Substitutions in a minibinder designed against Klebsiella pneumoniae YpdB

The target was the response regulatory protein YpdB from Klebsiella pneumoniae, or possibly one domain of it.

Target sequence: MNIYYAEAHEKMTFVYTRRESFVMPMNITEFCSKLPTAHFFRCHRSYCVNLSKIREIEPWFNNTYVLRLRDLEFQVPVSRSKVKEFRQLMNL

Starting minibinder sequence: PSLEISNDFRLFKLHAEDILEDAKDDEKKGKVSKEQVEELLIIIKIFLELLEELIDSGFSPEAIQFFVSFFDYFLKYLLNDDDDD

This is the structural model for those sequences.
């Protein structure tokens, strides 16, 4: 199963692949911590993204970024508090 | 659903929530008062309702982006947020 991103929903995490989604009975902090850090990044308090699925990194308001994913019409934000770490990770 | 317009609204809501969370953190550090955080919450709620109405009324993406840019600047001013842009 190839995960594209995860989204926080209260105490649960919705996990999205290219065609399907499923629900993990844990919060996103716990879920994201179980993922390989070489491939996944907690880009927002509500999102964890698979770095290999990023198609485009788009500058956004207030010196943040929006990530456009490959194969999906979904955009994931990089929050202000995560921007420095994201830039270092992506050599930006 | 119209993904482009829906994504823009969702992204703007997430951005406004980040600003609120930053303000709550600043409150814990004593940089802003509890009253300032409560005012910000009300203003964000009003902003999101107005933004939703603009989208529902069929305003152009350019007009919506201009409105959001103005509000983002206004929120930074209210929080006395230096050197972020």
């Amino acid at each position: 199963m190839n995960i594209y991103y995860a989204e926080a929903h209260e105490k649960m995490t919705f996990v999205y692949t290219r065609r399907e989604s499923f629900v993990m009975p844990m919060n996103i902090t716990e879920f994201c911590s179980k993922l390989p850090t070489a491939h996944f990044f907690r880009c927002h308090r509500s999102y964890c993204v698979n770095l290999s699925k990023i198609r485009e990194i788009e500058p956004w308001f207030n010196n943040t970024y929006v990530l456009r994913l490959r194969d999906l019409e979904f955009q994931v934000p990089v929050s202000r508090s995560k921007v420095k770490e994201f830039r270092q990770l992506m050599n930006l | 659903p119209s993904l482009e317009i829906s994504n823009d609204f969702r992204l703007f809501k997430l951005h406004a929530e980040d600003i609120l969370e930053d303000a709550k953190d600043d409150e814990k550090k004593g940089k802003v008062s509890k009253e300032q955080v409560e005012e910000l919450l009300i203003i964000i709620k009003i902003f999101l309702e107005l933004l939703e109405e603009l989208i529902d009324s069929g305003f152009s993406p350019e007009a919506i982006q201009f409105f959001v840019s103005f509000f983002d600047y206004f929120l930074k001013y209210l929080l006395n947020d230096d050197d972020d842009d």

All structures and effects described here are model predictions, not experimental measurements.

Our model estimated that R10->N/D18->N diminished binding. The substitutions replaced opposite charges in binder helix 1 with neutral amides. Neither the starting binder nor the mutant could be placed reliably on the target, so contacts offered no explanation. The starting sequence remained the working design.

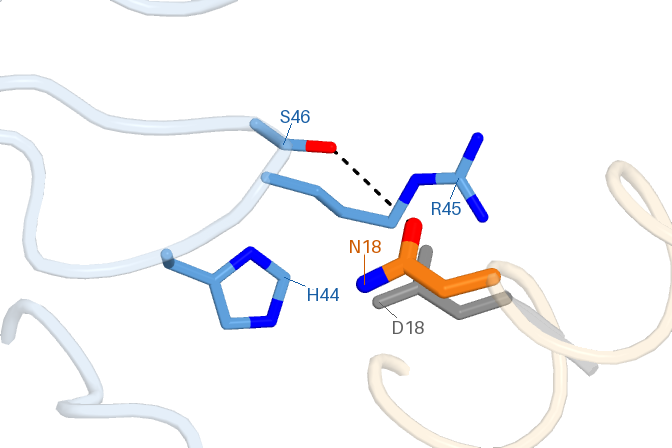
D18->N near target H44, R45 and S46, with the earlier binder superimposed on the mutant's pose; in close-ups, old side chains are gray, new ones orange and target residues blue. Throughout, dashed lines are the polar contacts of just the one model drawn; a bond that most other predictions lack is treated as absent in the text.

When S69->V/D85->Q was introduced, predicted binding stayed about the same. The mutant gained a hydrophobic side chain in helix 3 and lost a charge at the C terminus, but its position on the target remained uncertain. Neither substitution was kept.

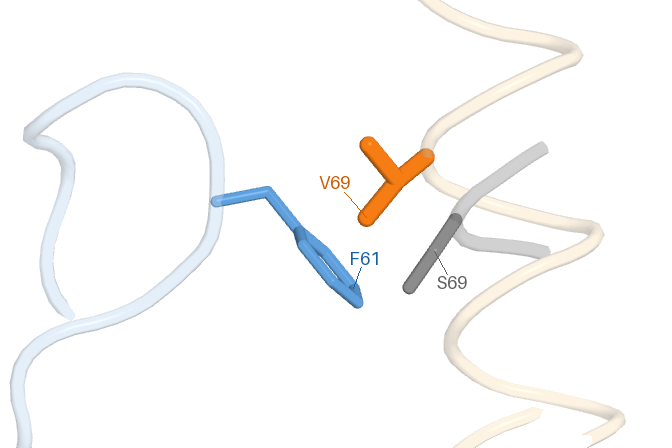
S69->V, shown with target F61.

With K45->R in place, the binder was predicted to roughly match the working design. This exchange in helix 2 preserved the positive charge and still gave no well-defined complex. It was set aside.

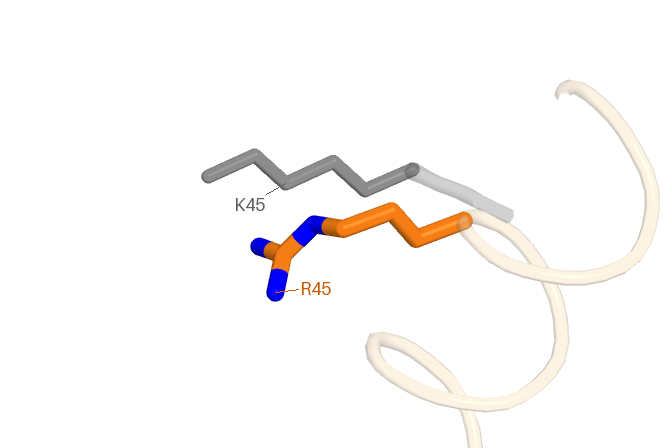
K45->R, with no target residue close enough to be drawn.

The model estimated that H15->G greatly boosted binding. The binder now adopted a defined pose, with G15 in helix 1 just grazing target F61. Because glycine has no side chain, the benefit probably came from making room: the histidine may have kept neighboring binder residues from closing around the F61 ring. This mutant became the working design.

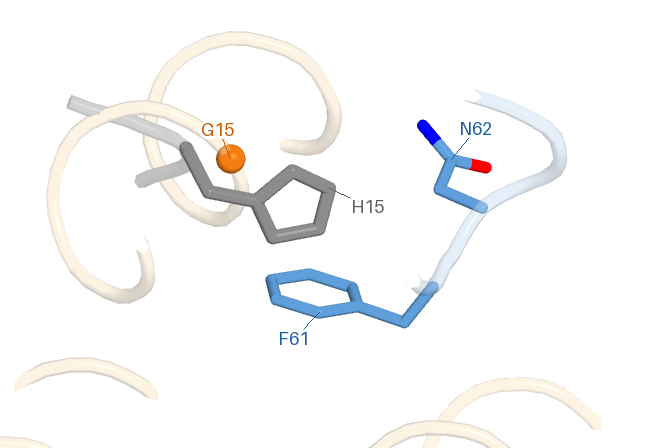
H15->G, shown with target F61 and N62.

When N7->E was made, predicted binding fell sharply. N7 in helix 1 had hydrogen-bonded to the backbone of target E73 and Q75 and rested against target F74 and Q75, whereas the mutant had no reliable pose. An asparagine amide can both donate and accept hydrogen bonds. Glutamate is longer, cannot donate and would bring a negative charge near target E73, any of which could have disrupted the fit. N7 was retained.

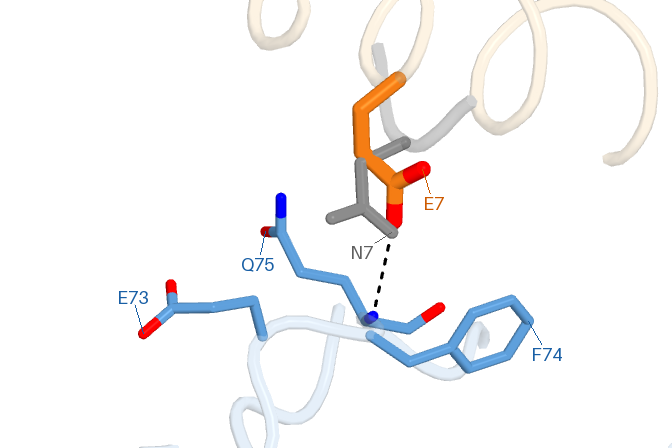
N7->E, shown with target E73, F74 and Q75.

Carrying F12->L, the binder was predicted to fall far short of the working design. F12 in helix 1 had lain against target F61, and with leucine the model no longer settled on a pose. Since leucine is also hydrophobic, the size or flat face of the ring seemed to matter. F12 was kept.

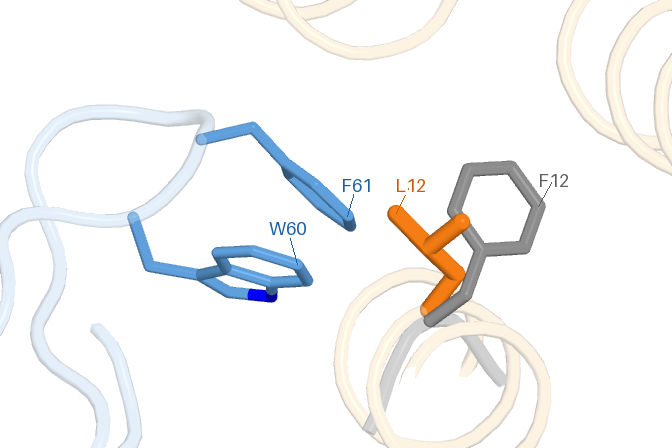
F12->L, shown with target W60 and F61.

Our model estimated that F71->Q severely diminished binding. F71 had contacted the same target residue, F61, from helix 3, and the defined pose again disappeared. A polar amide was presumably a poor replacement in the hydrophobic surface that these helices offered to F61. The substitution was discarded.

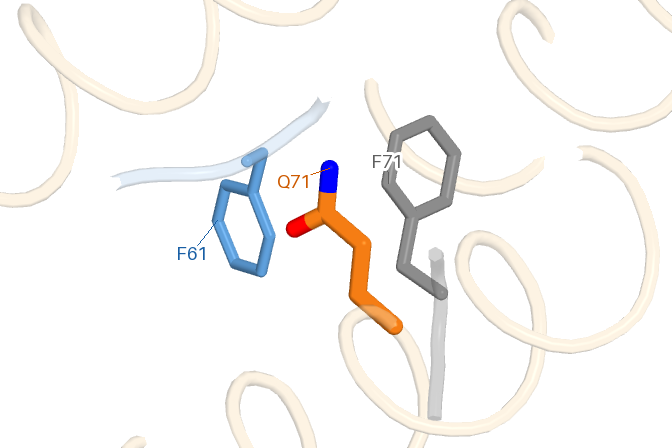
F71->Q, shown with target F61.

Introducing Q65->R raised predicted binding substantially. Q65 in helix 3 had only brushed target W60, but arginine packed against that ring and formed a salt bridge with target E58. Its length and charge apparently suited this pairing of aromatic and acidic residues, despite the like charge of target R68 nearby. Along helix 1, binder E4 and D18 gained hydrogen bonds to target Q75 and H44, respectively, and binder E17 gained a salt bridge with target R45. The mutant became the working design.

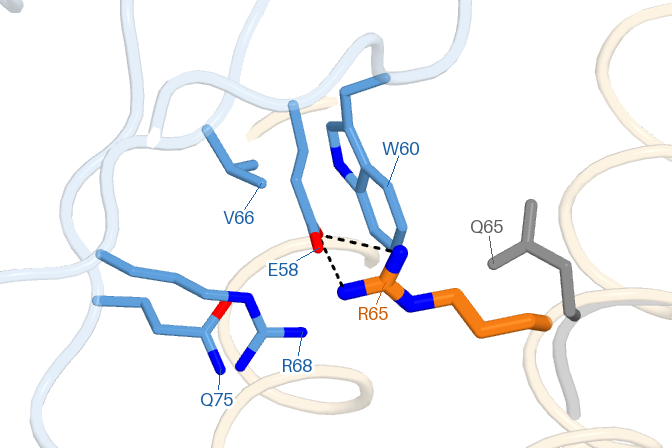
Q65->R, shown with target E58, W60, V66, R68 and Q75.

With R10->Y/A16->V in place, the binder was predicted to underperform the working design by a wide margin. In helix 1, tyrosine preserved the arginine's hydrogen bond to target Y47 and its packing on target F74, but not its hydrogen bond to the target Q75 backbone. V16 pressed against target F61, which alanine had scarcely reached. Binder L3 lost its packing on target E73, and binder E4 and N7 lost contacts with target Q75. Either the missing backbone bond or crowding at F61 could have shifted the helix, and both substitutions were dropped.

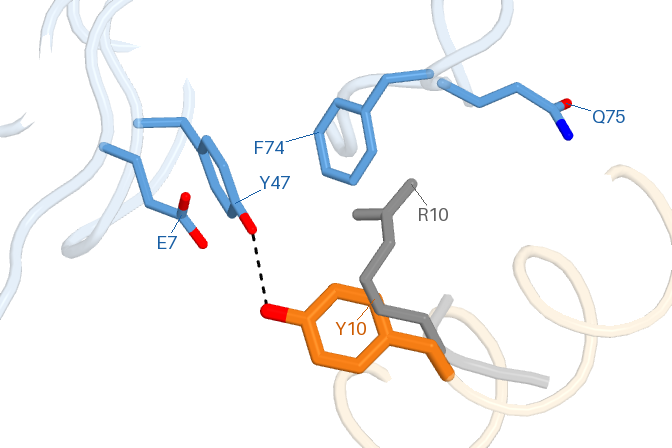
R10->Y, shown with target E7, Y47, F74 and Q75.

The model estimated that L3->K/E4->K diminished binding. At the start of helix 1, L3 had packed against target E73, while E4 had formed a salt bridge with target R68 and a hydrogen bond with target Q75. Neither lysine made a lasting contact. Repulsion between binder K4 and target R68 was plausible, but could not be separated from the loss of the leucine. The working design was unchanged.

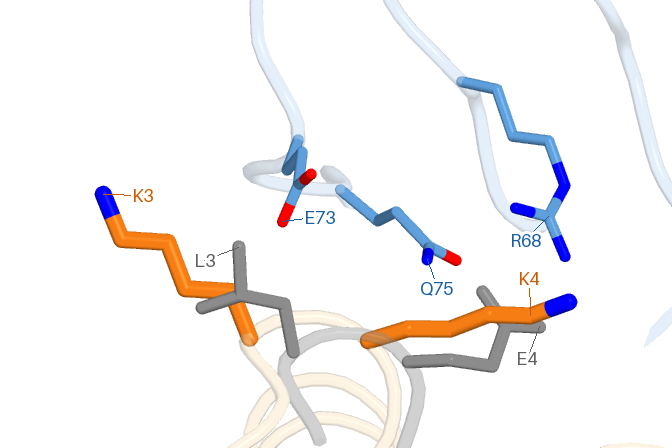
L3->K/E4->K, shown with target R68, E73 and Q75.

When E4->Q was made, predicted binding stayed essentially level. Glutamine replaced the salt bridge to target R68 with a hydrogen bond and still bonded to target Q75, while binder L11 gained packing on target V76. Position 4 therefore seemed to need a hydrogen-bonding partner for these residues more than a negative charge. The substitution was not carried forward.

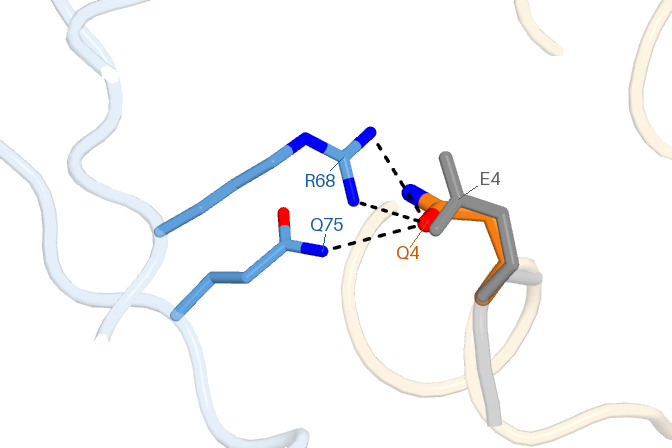
E4->Q, shown with target R68 and Q75.

With D8->F/D18->A, the binder was predicted to bind far more weakly than the working design. In helix 1, F8 packed on target W60, which aspartate had only skimmed, but A18 gave up the hydrogen bond to target H44 and the salt bridge with target R45. Also lost were the bonds from binder E4 to target Q75 and from binder E17 to target R45, and the packing of binder R65 on W60. The new ring may have displaced R65, or the missing carboxylate may have loosened the helix. Neither substitution was kept.

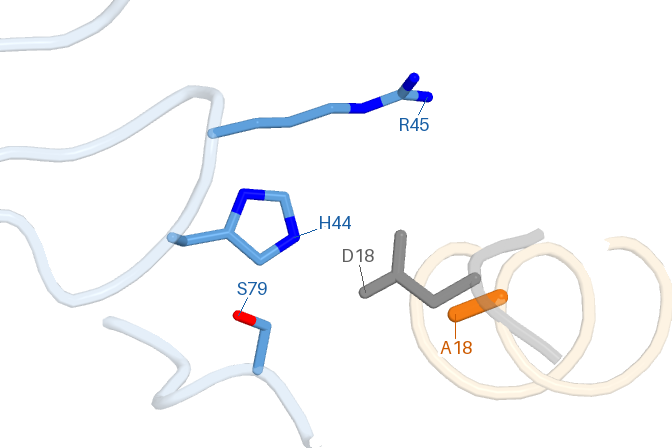
D18->A, shown with target H44, R45 and S79.

Our model estimated that L79->E boosted binding. Neither side chain at this helix 3 position touched the target consistently, although binder L11 gained packing on target V76. That contact had also appeared with E4->Q without benefit, so the contacts did not explain the gain. The mutant became the working design.

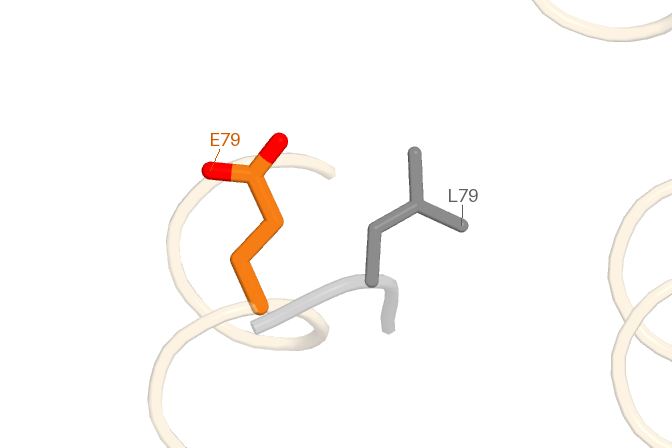
L79->E, with no target residue close enough to be drawn.

Making L14->I/E21->R increased predicted binding. In helix 1, L14 had packed on target Y47, whereas the beta-branched isoleucine lay against target H44. E21 had hardly touched target R45, and R21 packed against it despite their shared charge, as arginines sometimes do. Binder N7 and L11 lost packing on target Q75 and V76, respectively, and binder D18 lost its salt bridge with R45. The new packing may have outweighed these losses, but neither substitution could be credited alone. Both entered the working design.

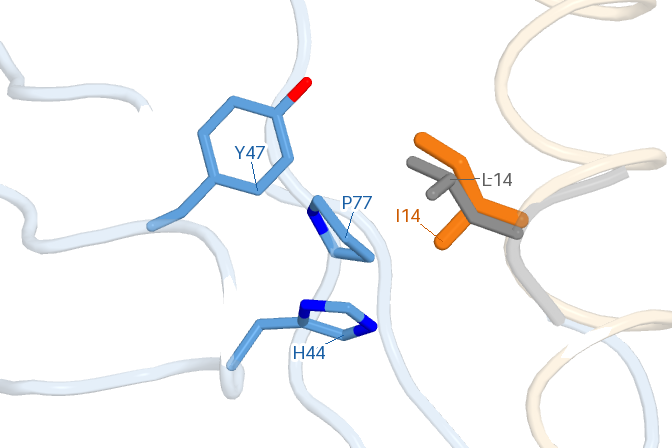
L14->I, shown with target H44, Y47 and P77.

With F12->L/R21->F in place, the binder was predicted to lag far behind the working design. L12 contacted target W60 as well as F61, F21 still packed on target R45, and binder D18 regained its salt bridge with R45. However, the salt bridges from binder E4 to target R68 and from binder R65 to target E58 disappeared, as did R65's packing on W60. F12->L had been damaging alone and was the likelier cause, although R21->F may have contributed. Both were discarded.

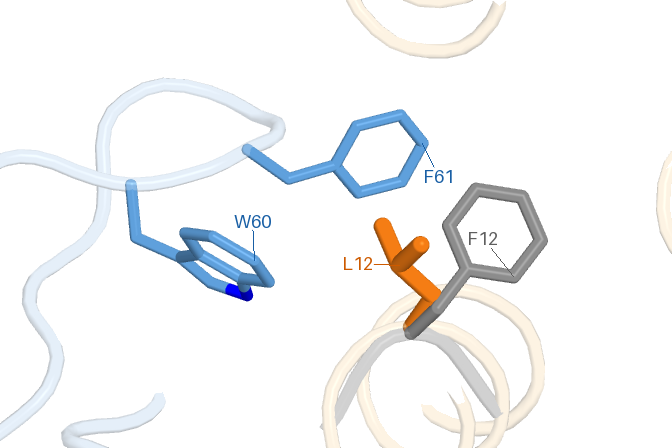
F12->L, shown with target W60 and F61.

The model estimated that D72->S strongly diminished binding. D72 in helix 3 had packed on target F61 and hydrogen-bonded to the backbone of target N62, and the shorter serine kept only the packing. Binder D8 also lost its packing on target W60, as did binder F12 and V68 on F61. This suggested that the aspartate's backbone bond helped hold the target loop in register with the binder. D72 was retained.

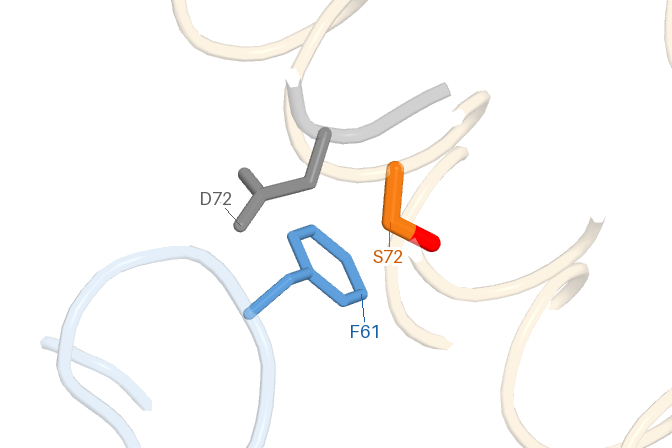
D72->S near target F61, with the earlier binder superimposed on the mutant's pose.

When I19->T was introduced, predicted binding went down. I19 in helix 1 had packed against target F61 and N62, and the smaller, polar threonine exchanged this packing for a hydrogen bond to N62. Binder L11 gained a backbone hydrogen bond with target W60, while binder D8 lost its packing there. The new bonds evidently did not make up for the reduced hydrophobic cover, and I19 was kept.

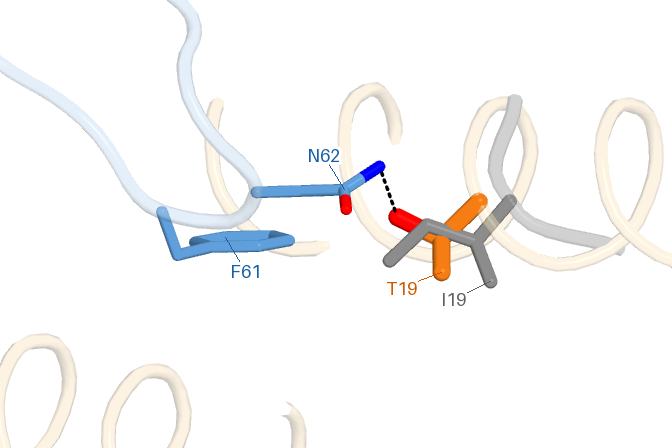
I19->T, shown with target F61 and N62.

The best design overall carried L14->I/H15->G/E21->R/Q65->R/L79->E. It was predicted to bind far better than the starting sequence, with a confidently modelled interface.

Final sequence: PSLEISNDFRLFKIGAEDILRDAKDDEKKGKVSKEQVEELLIIIKIFLELLEELIDSGFSPEAIRFFVSFFDYFLKYLENDDDDD

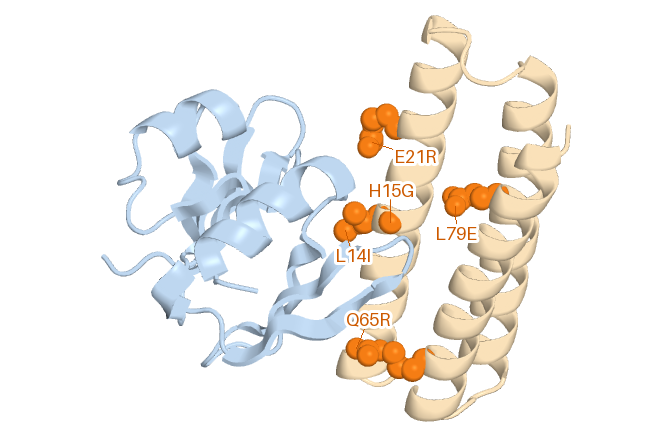
The whole final complex, with the target in pale blue, the binder in pale orange and side chains that differ from the start as orange spheres.

The predictions favored a binder that enclosed target W60 and F61 between helices 1 and 3. Target F61 was best served by aromatic rings at binder positions 12 and 71, a hydrophobic isoleucine at 19 and the room left by glycine at 15. Binder L11 and V68 added nonpolar packing on W60, although neither was varied, and arginine at 65 both lay against W60 and paired with target E58.

Around this core, the model favored side chains able to bond to the target's backbone: binder N7 to target E73, binder D72 to target N62 and, on less direct evidence, binder R10 to target Q75. Position 4 accepted glutamate or glutamine opposite target R68. Near target H44 and R45, the preferred combination was binder I14, D18 and R21, although none was tested alone. Glutamate was preferred to leucine at binder position 79 for reasons that remained unclear.

The predictions argued against restoring histidine at 15, placing smaller or polar residues at 12, 19 and 71, putting glutamate at 7 or serine at 72, and introducing lysines at 3 and 4 together. Added bulk at 8 or 16 appeared only in double mutants that fared poorly, and so also warranted caution.